User: The target is the ribonuclease P protein component from Halorhodospira.

Target sequence: MSADERFPRGARLLRRREFEGVLRAPEWRTANRYFRVSARQNQCGRPRLGLAVPKRVLRLAIQRHRVKRIIRESFRVRQGGLPDHDFVVGVRGAVAEADNATLFSALEELWAHARGRPCDGS

Starting binder sequence: QNLSAEQAQAVIDLFTELMAAMAAEAEENGDLDIDVAQFMLDEYASVLTFLEENGAEGLHGSAFEAASEFFDFEFEEDEEDQ

The two are predicted to dock like this:
């Protein structure tokens, strides 16, 4: 197992103020059919994650738990290749009907976008 | 140009009403091509900024509680200072 796929205990989560900071001042956003992400650079030397799952899209707590777990696991596995950004990931209505493989593939698209993102590309 | 606590709470109440209206409209018009959740998050962010700019950032927690009626947020809470 390569060392860059190991991580301490899980995905590093944002604290509330950092989460709110991404919402207030994202440097970039992207979305696909299933997910959206807002992100900004951080000063802590690693990527960090926050989640915002609208209750009207997934009304049952177990549905939200499932999607949150998929997002956290995808981030955990890919975090070694992500830039040192704070990411806030949300879901869109299509997630309710998607299987796990589809959701993981959609998250890979978001992470690929993040890996190629310059902070001030103009 | 600081807000009173009553004025800041009124802003949060209006924000809550707006969130509820957007959620209700999206539920009735489920085939609209609008990312209502992103609009709601943008409004939440605007309320946080407004409260800070007007000396009412102590009410960010109240704004968060209002938003939490519509979103399941996940981030790490600081349990030592909660």
């Amino acid at each position: 197992m390569s060392a860059d796929e190991r991580f301490p205990r899980g995905a590093r989560l944002l604290r509330r103020r950092e989460f709110e900071g991404v919402l207030r001042a994202p440097e970039w956003r992207t979305a696909n059919r299933y997910f959206r992400v807002s992100a900004r650079q951080n000063q802590c030397g690693r990527p960090r994650l926050g989640l915002a799952v609208p209750k009207r899209v997934l009304r049952l707590a177990i549905q939200r738990h499932r999607v949150k777990r998929i997002i956290r696991e995808s981030f955990r596995v890919r975090q070694g290749g992500l830039p040192d950004h704070d990411f806030v990931v949300g879901v869109r209505g299509a997630v309710a009907e998607a299987d796990n493989a589809t959701l993981f593939s959609a998250l890979e698209e978001l992470w690929a976008h993040a890996r190629g993102r310059p902070c001030d590309g103009s | 140009q600081n807000l009173s606590a009553e004025q800041a709470q009124a802003v949060i109440d209006l924000f809550t009403e707006l969130m509820a209206a957007m959620a209700a409209e999206a539920e009735e018009n489920g085939d609209l091509d609008i990312d209502v959740a992103q609009f709601m998050l943008d409004e939440y962010a605007s309320v946080l900024t407004f409260l800070e700019e007007n000396g009412a950032e102590g009410l960010h927690g109240s704004a968060f509680e209002a938003a939490s009626e519509f979103f399941d947020f996940e981030f790490e809470e600081d349990e030592e200072d909660q």

Reply: All structures and effects described here come from computation, not from experiment.

User: What happens if the binder's loop residues change, Asp35 to Glu and Glu76 to Arg?

Reply: Predicted affinity falls. Glu35 loses the salt bridge Asp35 makes with target Arg36. Arg76 keeps the backbone hydrogen bond to target Leu14 and adds one to Gly10, but brings positive charge near Arg15. Either change could be responsible.

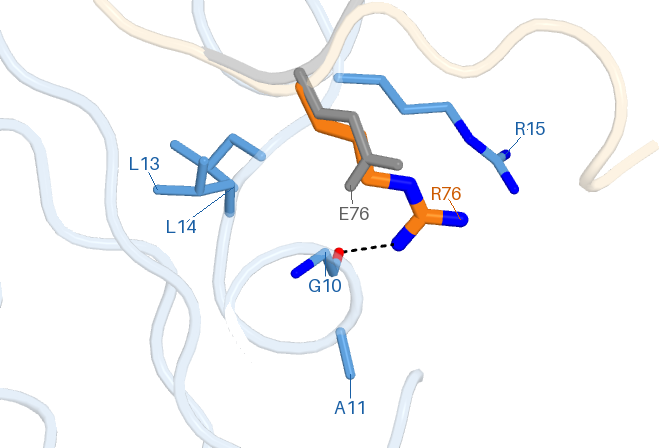
Glu76 to Arg near Gly10, Leu14 and Arg15, with the old side chain gray, the new orange and target residues blue. The close-ups each come from a single predicted structure, whose polar contacts are dashed; the text follows the consensus of the predictions, so the two can differ.

User: What about Glu74 to Trp, in the binder's strand?

Reply: The predicted effect is strongly negative, and no reliable binding arrangement emerges. Glu74 pairs its backbone with target Leu51 and forms salt bridges with Lys68 and Arg72, which a bulky, neutral ring cannot replace.

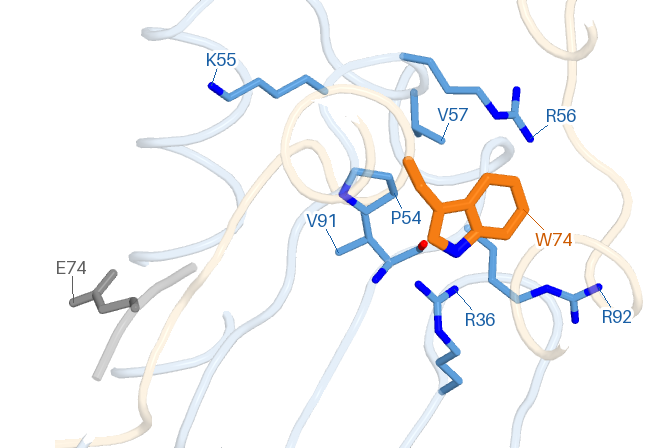
Glu74 to Trp, overlaid on the parent's pose, with target Pro54, Lys55 and Arg56.

User: And Gly61 to Glu in the third helix, with Phe75 to Asp just past the strand?

Reply: This mutant underperforms badly in silico. Glu61 gains a salt bridge with target Arg16, but Asp75 gives up the ring's contacts with Arg15, Arg16 and Phe19. Neighboring binder contacts with Lys68 and Leu14 go too. The lost packing probably outweighs the new attraction.

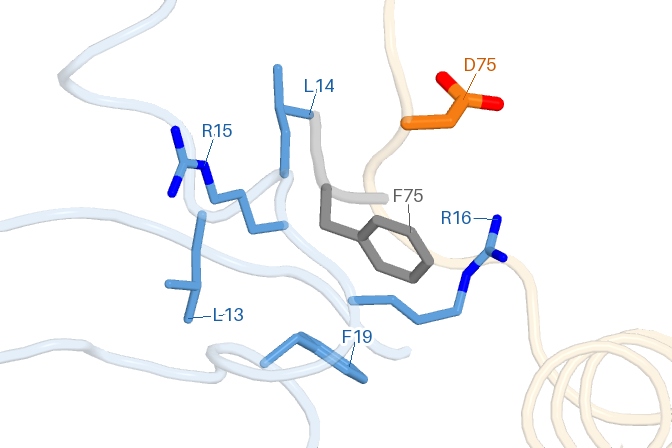
Phe75 to Asp beside target Arg15, Arg16 and Phe19.

User: How does Leu48 to Arg, in the second helix, fare?

Reply: It is computed to be very unfavorable, leaving the complex uncertain. Leu48 rests against target Glu20 and Arg24. Arginine presumably spoils that nonpolar fit and adds positive charge beside Arg24.

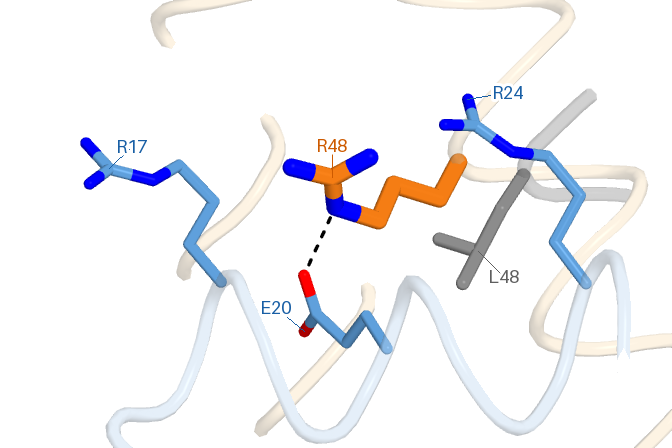
Leu48 to Arg among target Arg17, Glu20 and Arg24.

User: What of Asp33 to Gly in a loop, plus Glu69 to Gln in the third helix?

Reply: Predicted affinity rises, and this becomes the parent sequence. Position 33 has no lasting target contact either way, and position 69 only grazes target Lys55 before and after, so the contacts don't explain the gain.

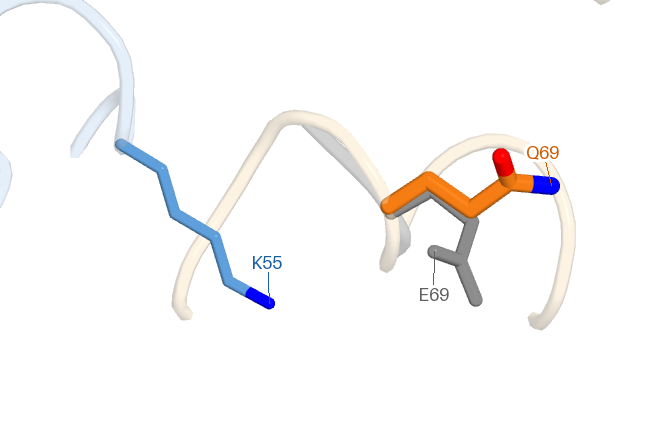
Glu69 to Gln near target Lys55.

User: Suppose Ala23 goes to Arg in the first helix, and Tyr44 to Lys in the second?

Reply: Predicted affinity is much lower, with no dependable placement of the binder. In the parent, Ala23 skims target Arg56 and Tyr44 lies against target Leu23. Repulsion from Arg56, loss of the ring, or both could be at fault.

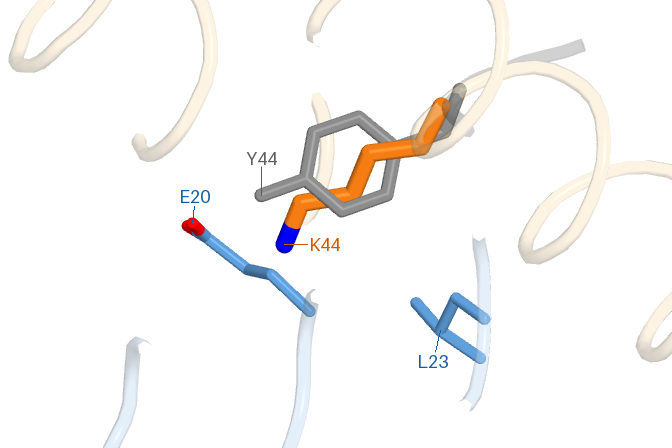
Tyr44 to Lys, overlaid on the parent's pose, with target Glu20 and Leu23.

User: And Phe71 to Ile in the strand, with Gln82 to Lys at the C-terminus?

Reply: The predicted effect is sharply negative. Phe71 covers target Ala52 and Pro54, whereas the smaller isoleucine reaches only Ala52. Position 82 stays out of steady contact, making the missing ring the likelier cause.

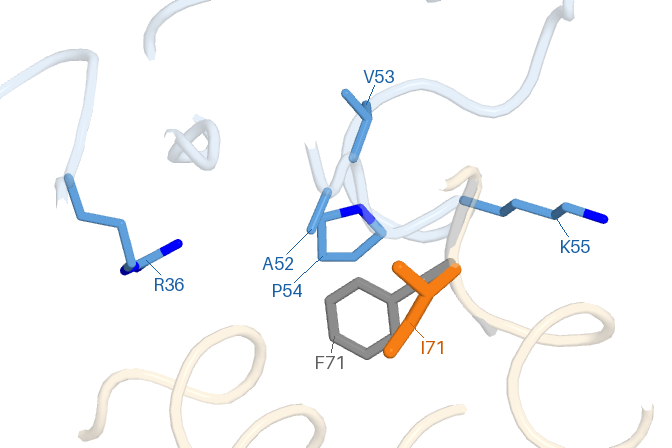
Phe71 to Ile beside target Ala52 and Pro54.

User: What does Phe73 to His do, further along the strand?

Reply: It underperforms severely in silico, and its position on the target becomes unclear. Phe73 nestles against target Phe19 and Ala52, a hydrophobic patch that seems ill suited to a smaller, more polar ring.

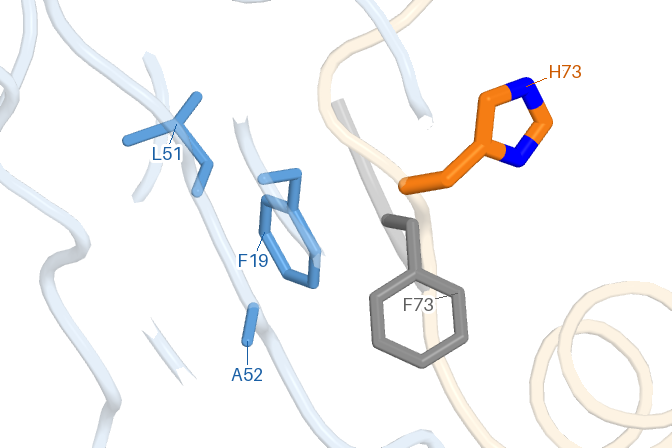
Phe73 to His near target Phe19, Leu51 and Ala52.

User: How about Glu52 to Tyr in the second helix, with Glu80 to Thr in the tail?

Reply: Predicted affinity is lower. Tyr52 leans on target Arg24 without the former salt bridge, and binder Thr49 loses its hydrogen bond there. Thr80 drops Glu80's salt bridge with target Arg72. Losing either acid could matter.

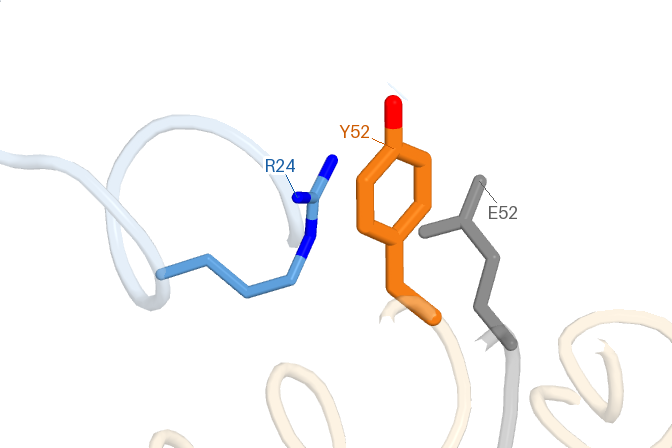
Glu52 to Tyr beside target Arg24.

User: And Asp31 to Gly in a loop, with Glu74 to Ile in the strand?

Reply: The pair is computed to be highly unfavorable, yielding no trustworthy pose. Asp31 has no stable target contact, whereas Glu74 engages target Lys68 and Arg72. Together with the tryptophan mutant, this suggests that position 74 needs its charge.

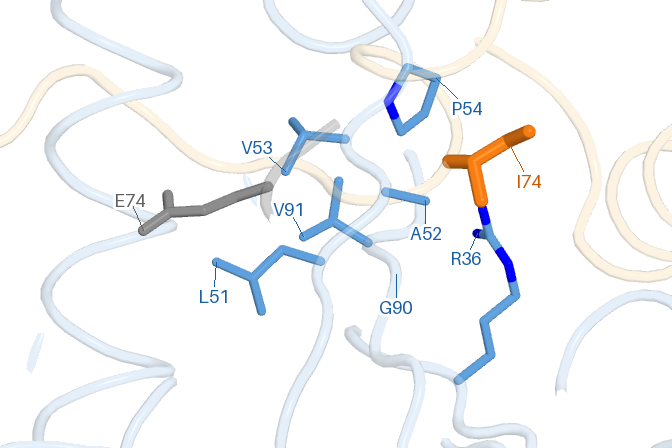
Glu74 to Ile, overlaid on the parent's pose, with target Leu51, Ala52 and Val53.

User: What about Thr49 to Asp in the second helix, and Phe64 to Met in the third?

Reply: This mutant outperforms the parent sequence in silico and replaces it. Asp49 turns a hydrogen bond with target Arg24 into a salt bridge. Flexible Met64 keeps the phenylalanine's contact with target Arg16 and also reaches Phe19 and Glu20. Either or both may help.

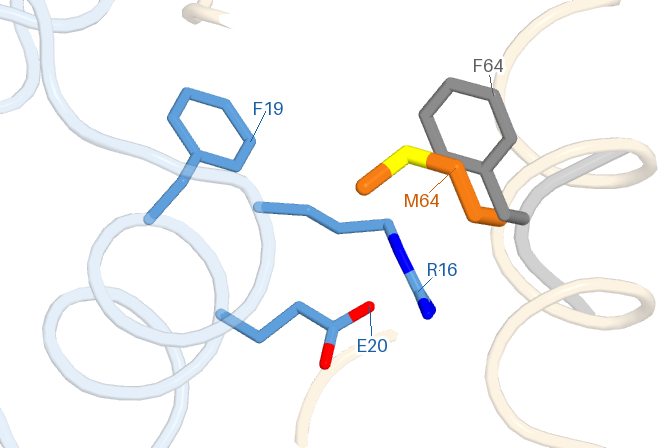
Phe64 to Met against target Arg16, Phe19 and Glu20.

User: And Val36 to Asp with Leu48 to Tyr, both in the second helix?

Reply: Predicted affinity falls steeply. Position 36 still only brushes target Arg56, while Tyr48 keeps Arg24 but loses Glu20. Binder Leu41 and Ala45 also part from target Ala52 and Leu23, so the larger ring may unseat the helix.

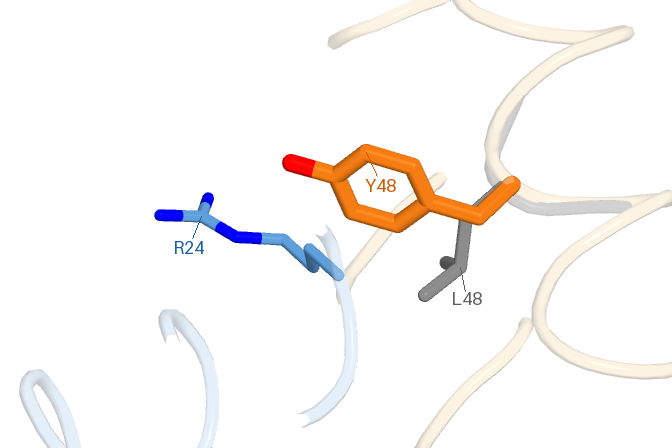
Leu48 to Tyr near target Arg24, with the parent overlaid on the mutant's pose.

User: In the third helix, what of His60 to Thr and Gln69 to Glu?

Reply: The predicted effect is negative. Thr60 hydrogen-bonds to target Arg16, where histidine only skims Arg16, Glu20 and Arg24, and position 69 stays marginal to Lys55. These contacts don't account for the decline. Restoring Glu69 might contribute, but it is never changed alone.

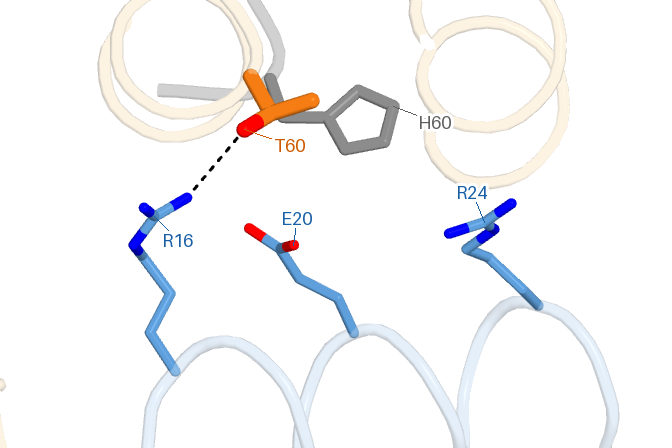
His60 to Thr near target Arg16, Glu20 and Arg24.

User: What about Ala37 to Asp, early in the second helix?

Reply: This is computed to be favorable and joins the parent sequence. Asp37 retains the contact with target Pro54 and adds a salt bridge with Arg56, which binder Val36 now touches too. Pairing with that arginine probably explains the gain.

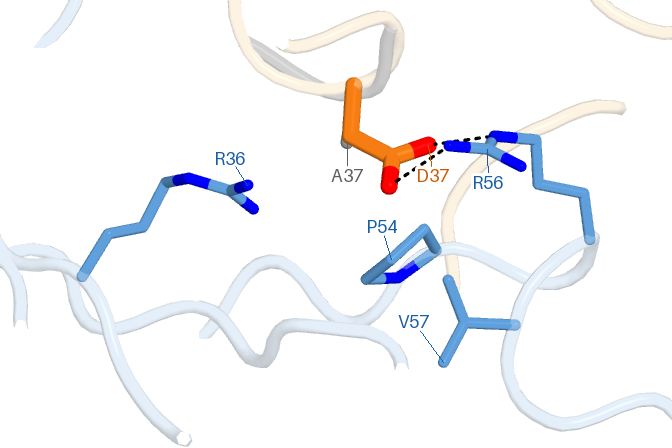
Ala37 to Asp beside target Pro54 and Arg56.

User: And Asp72 to Gln in the strand, with Phe75 to Ser just beyond it?

Reply: Predicted affinity is far lower. Gln72 keeps the backbone pairing with target Val53, but trades salt bridges with Arg64 and Lys68 for a hydrogen bond to Arg64. Little Ser75 leaves target Arg15, Arg16 and Phe19. Both losses plausibly count.

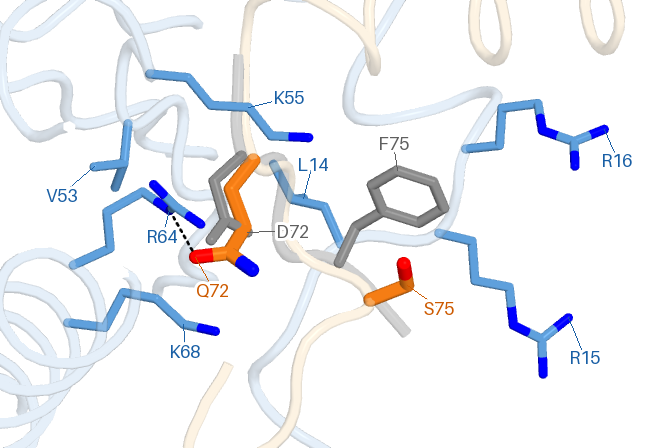
Asp72 to Gln and Phe75 to Ser, with target Arg15, Arg16, Val53, Arg64 and Lys68.

User: How about Asp37 to Phe in the second helix, with Phe75 to Gly in the loop?

Reply: This one underperforms heavily in silico. Phe37 lies over target Pro54, Arg56 and Val57 but cannot form a salt bridge, although binder Glu27 picks one up with Arg56. Gly75 has no side chain to cover Phe19. Every mutant lacking Phe75 does poorly, though each carries another mutation.

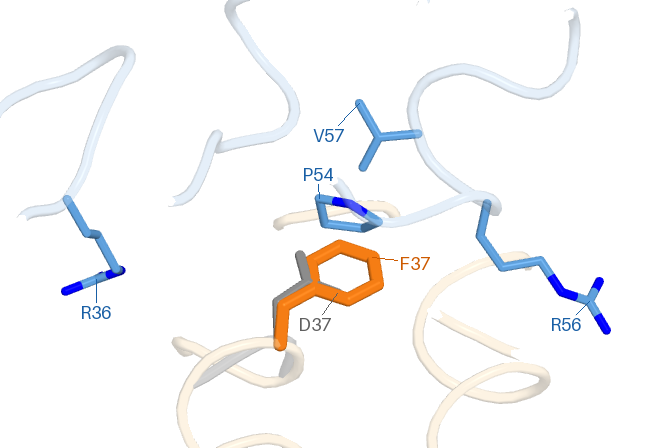
Asp37 to Phe against target Pro54, Arg56 and Val57.

User: And Glu52 to Asp in the second helix, with Ser68 to Gln in the third?

Reply: Predicted affinity is essentially unchanged, and the parent sequence stays. The shorter acid still pairs with target Arg24. Position 68 keeps its hydrogen bond to target Lys55, which involves backbone and so may tolerate different side chains.

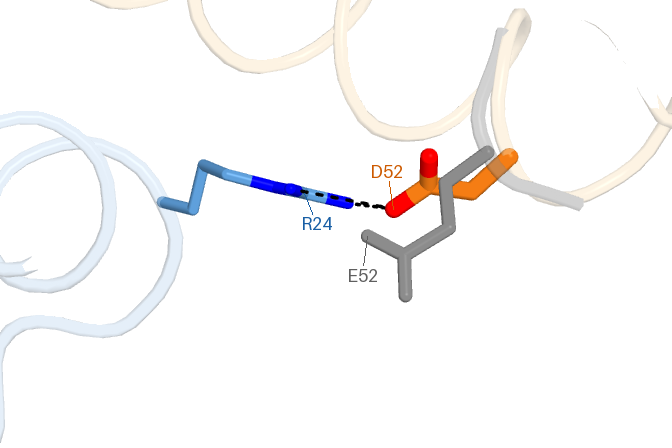
Glu52 to Asp beside target Arg24.

User: What about Ala45 to Ile in the second helix, with Phe70 to Tyr in the third?

Reply: The predicted effect is markedly negative. Ile45 still meets target Leu23 and Arg24, and Tyr70 keeps the backbone bond with Lys55. However, binder Leu41 leaves target Ala52, and Asp42 loses its salt bridge with Arg29. The bulkier isoleucine may wedge the helix away.

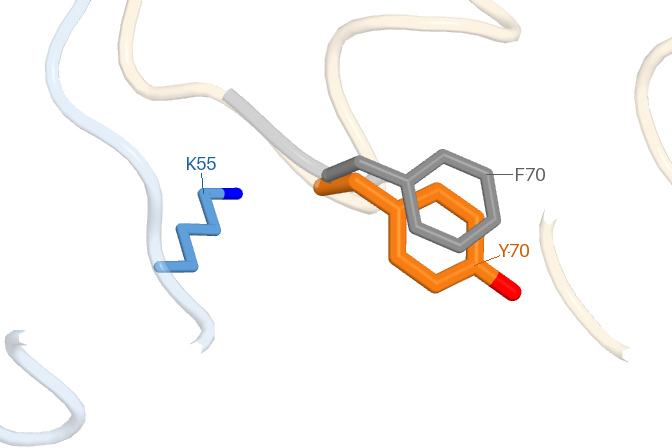
Phe70 to Tyr near target Lys55.

User: Which design is best overall?

Reply: The one combining Asp33 to Gly, Ala37 to Asp, Thr49 to Asp, Phe64 to Met and Glu69 to Gln. It far outperforms the starting binder in silico, and its interface is predicted with confidence.

Final binder sequence: QNLSAEQAQAVIDLFTELMAAMAAEAEENGDLGIDVDQFMLDEYASVLDFLEENGAEGLHGSAMEAASQFFDFEFEEDEEDQ

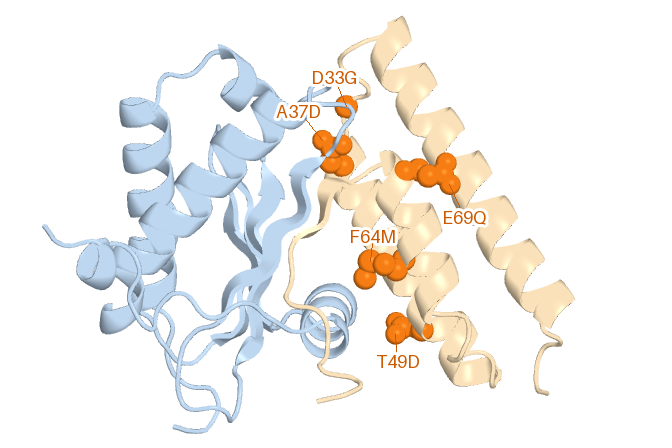
The final complex, with the target pale blue, the binder pale orange and side chains that differ from the start as orange spheres.

User: What does this target want from a binder?

Reply: The predictions favor a strand that pairs with the target's backbone at Leu51 and Val53 and alternates aromatic and acidic side chains. Binder Phe71, Phe73 and Phe75 cover the surface around target Pro54, Ala52 and Phe19, while Asp72 and Glu74 face Arg64, Lys68 and Arg72.

They also favor acids placed beside other arginines: binder Asp35 with target Arg36, Asp37 with Arg56, Asp42 with Arg29, and Asp49 and either acid at 52 with Arg24. Binder Tyr44, Ala45, Leu48 and Met64 supply close packing around target Phe19, Glu20 and Leu23.

The changes to avoid, on these predictions, are positive charge near target arginines, removal of paired acids, smaller or polar replacements for phenylalanines 71, 73 and 75, and probably extra bulk at binder positions 45 and 48. Several of these lessons rest on paired mutations, so they remain tentative for any single residue.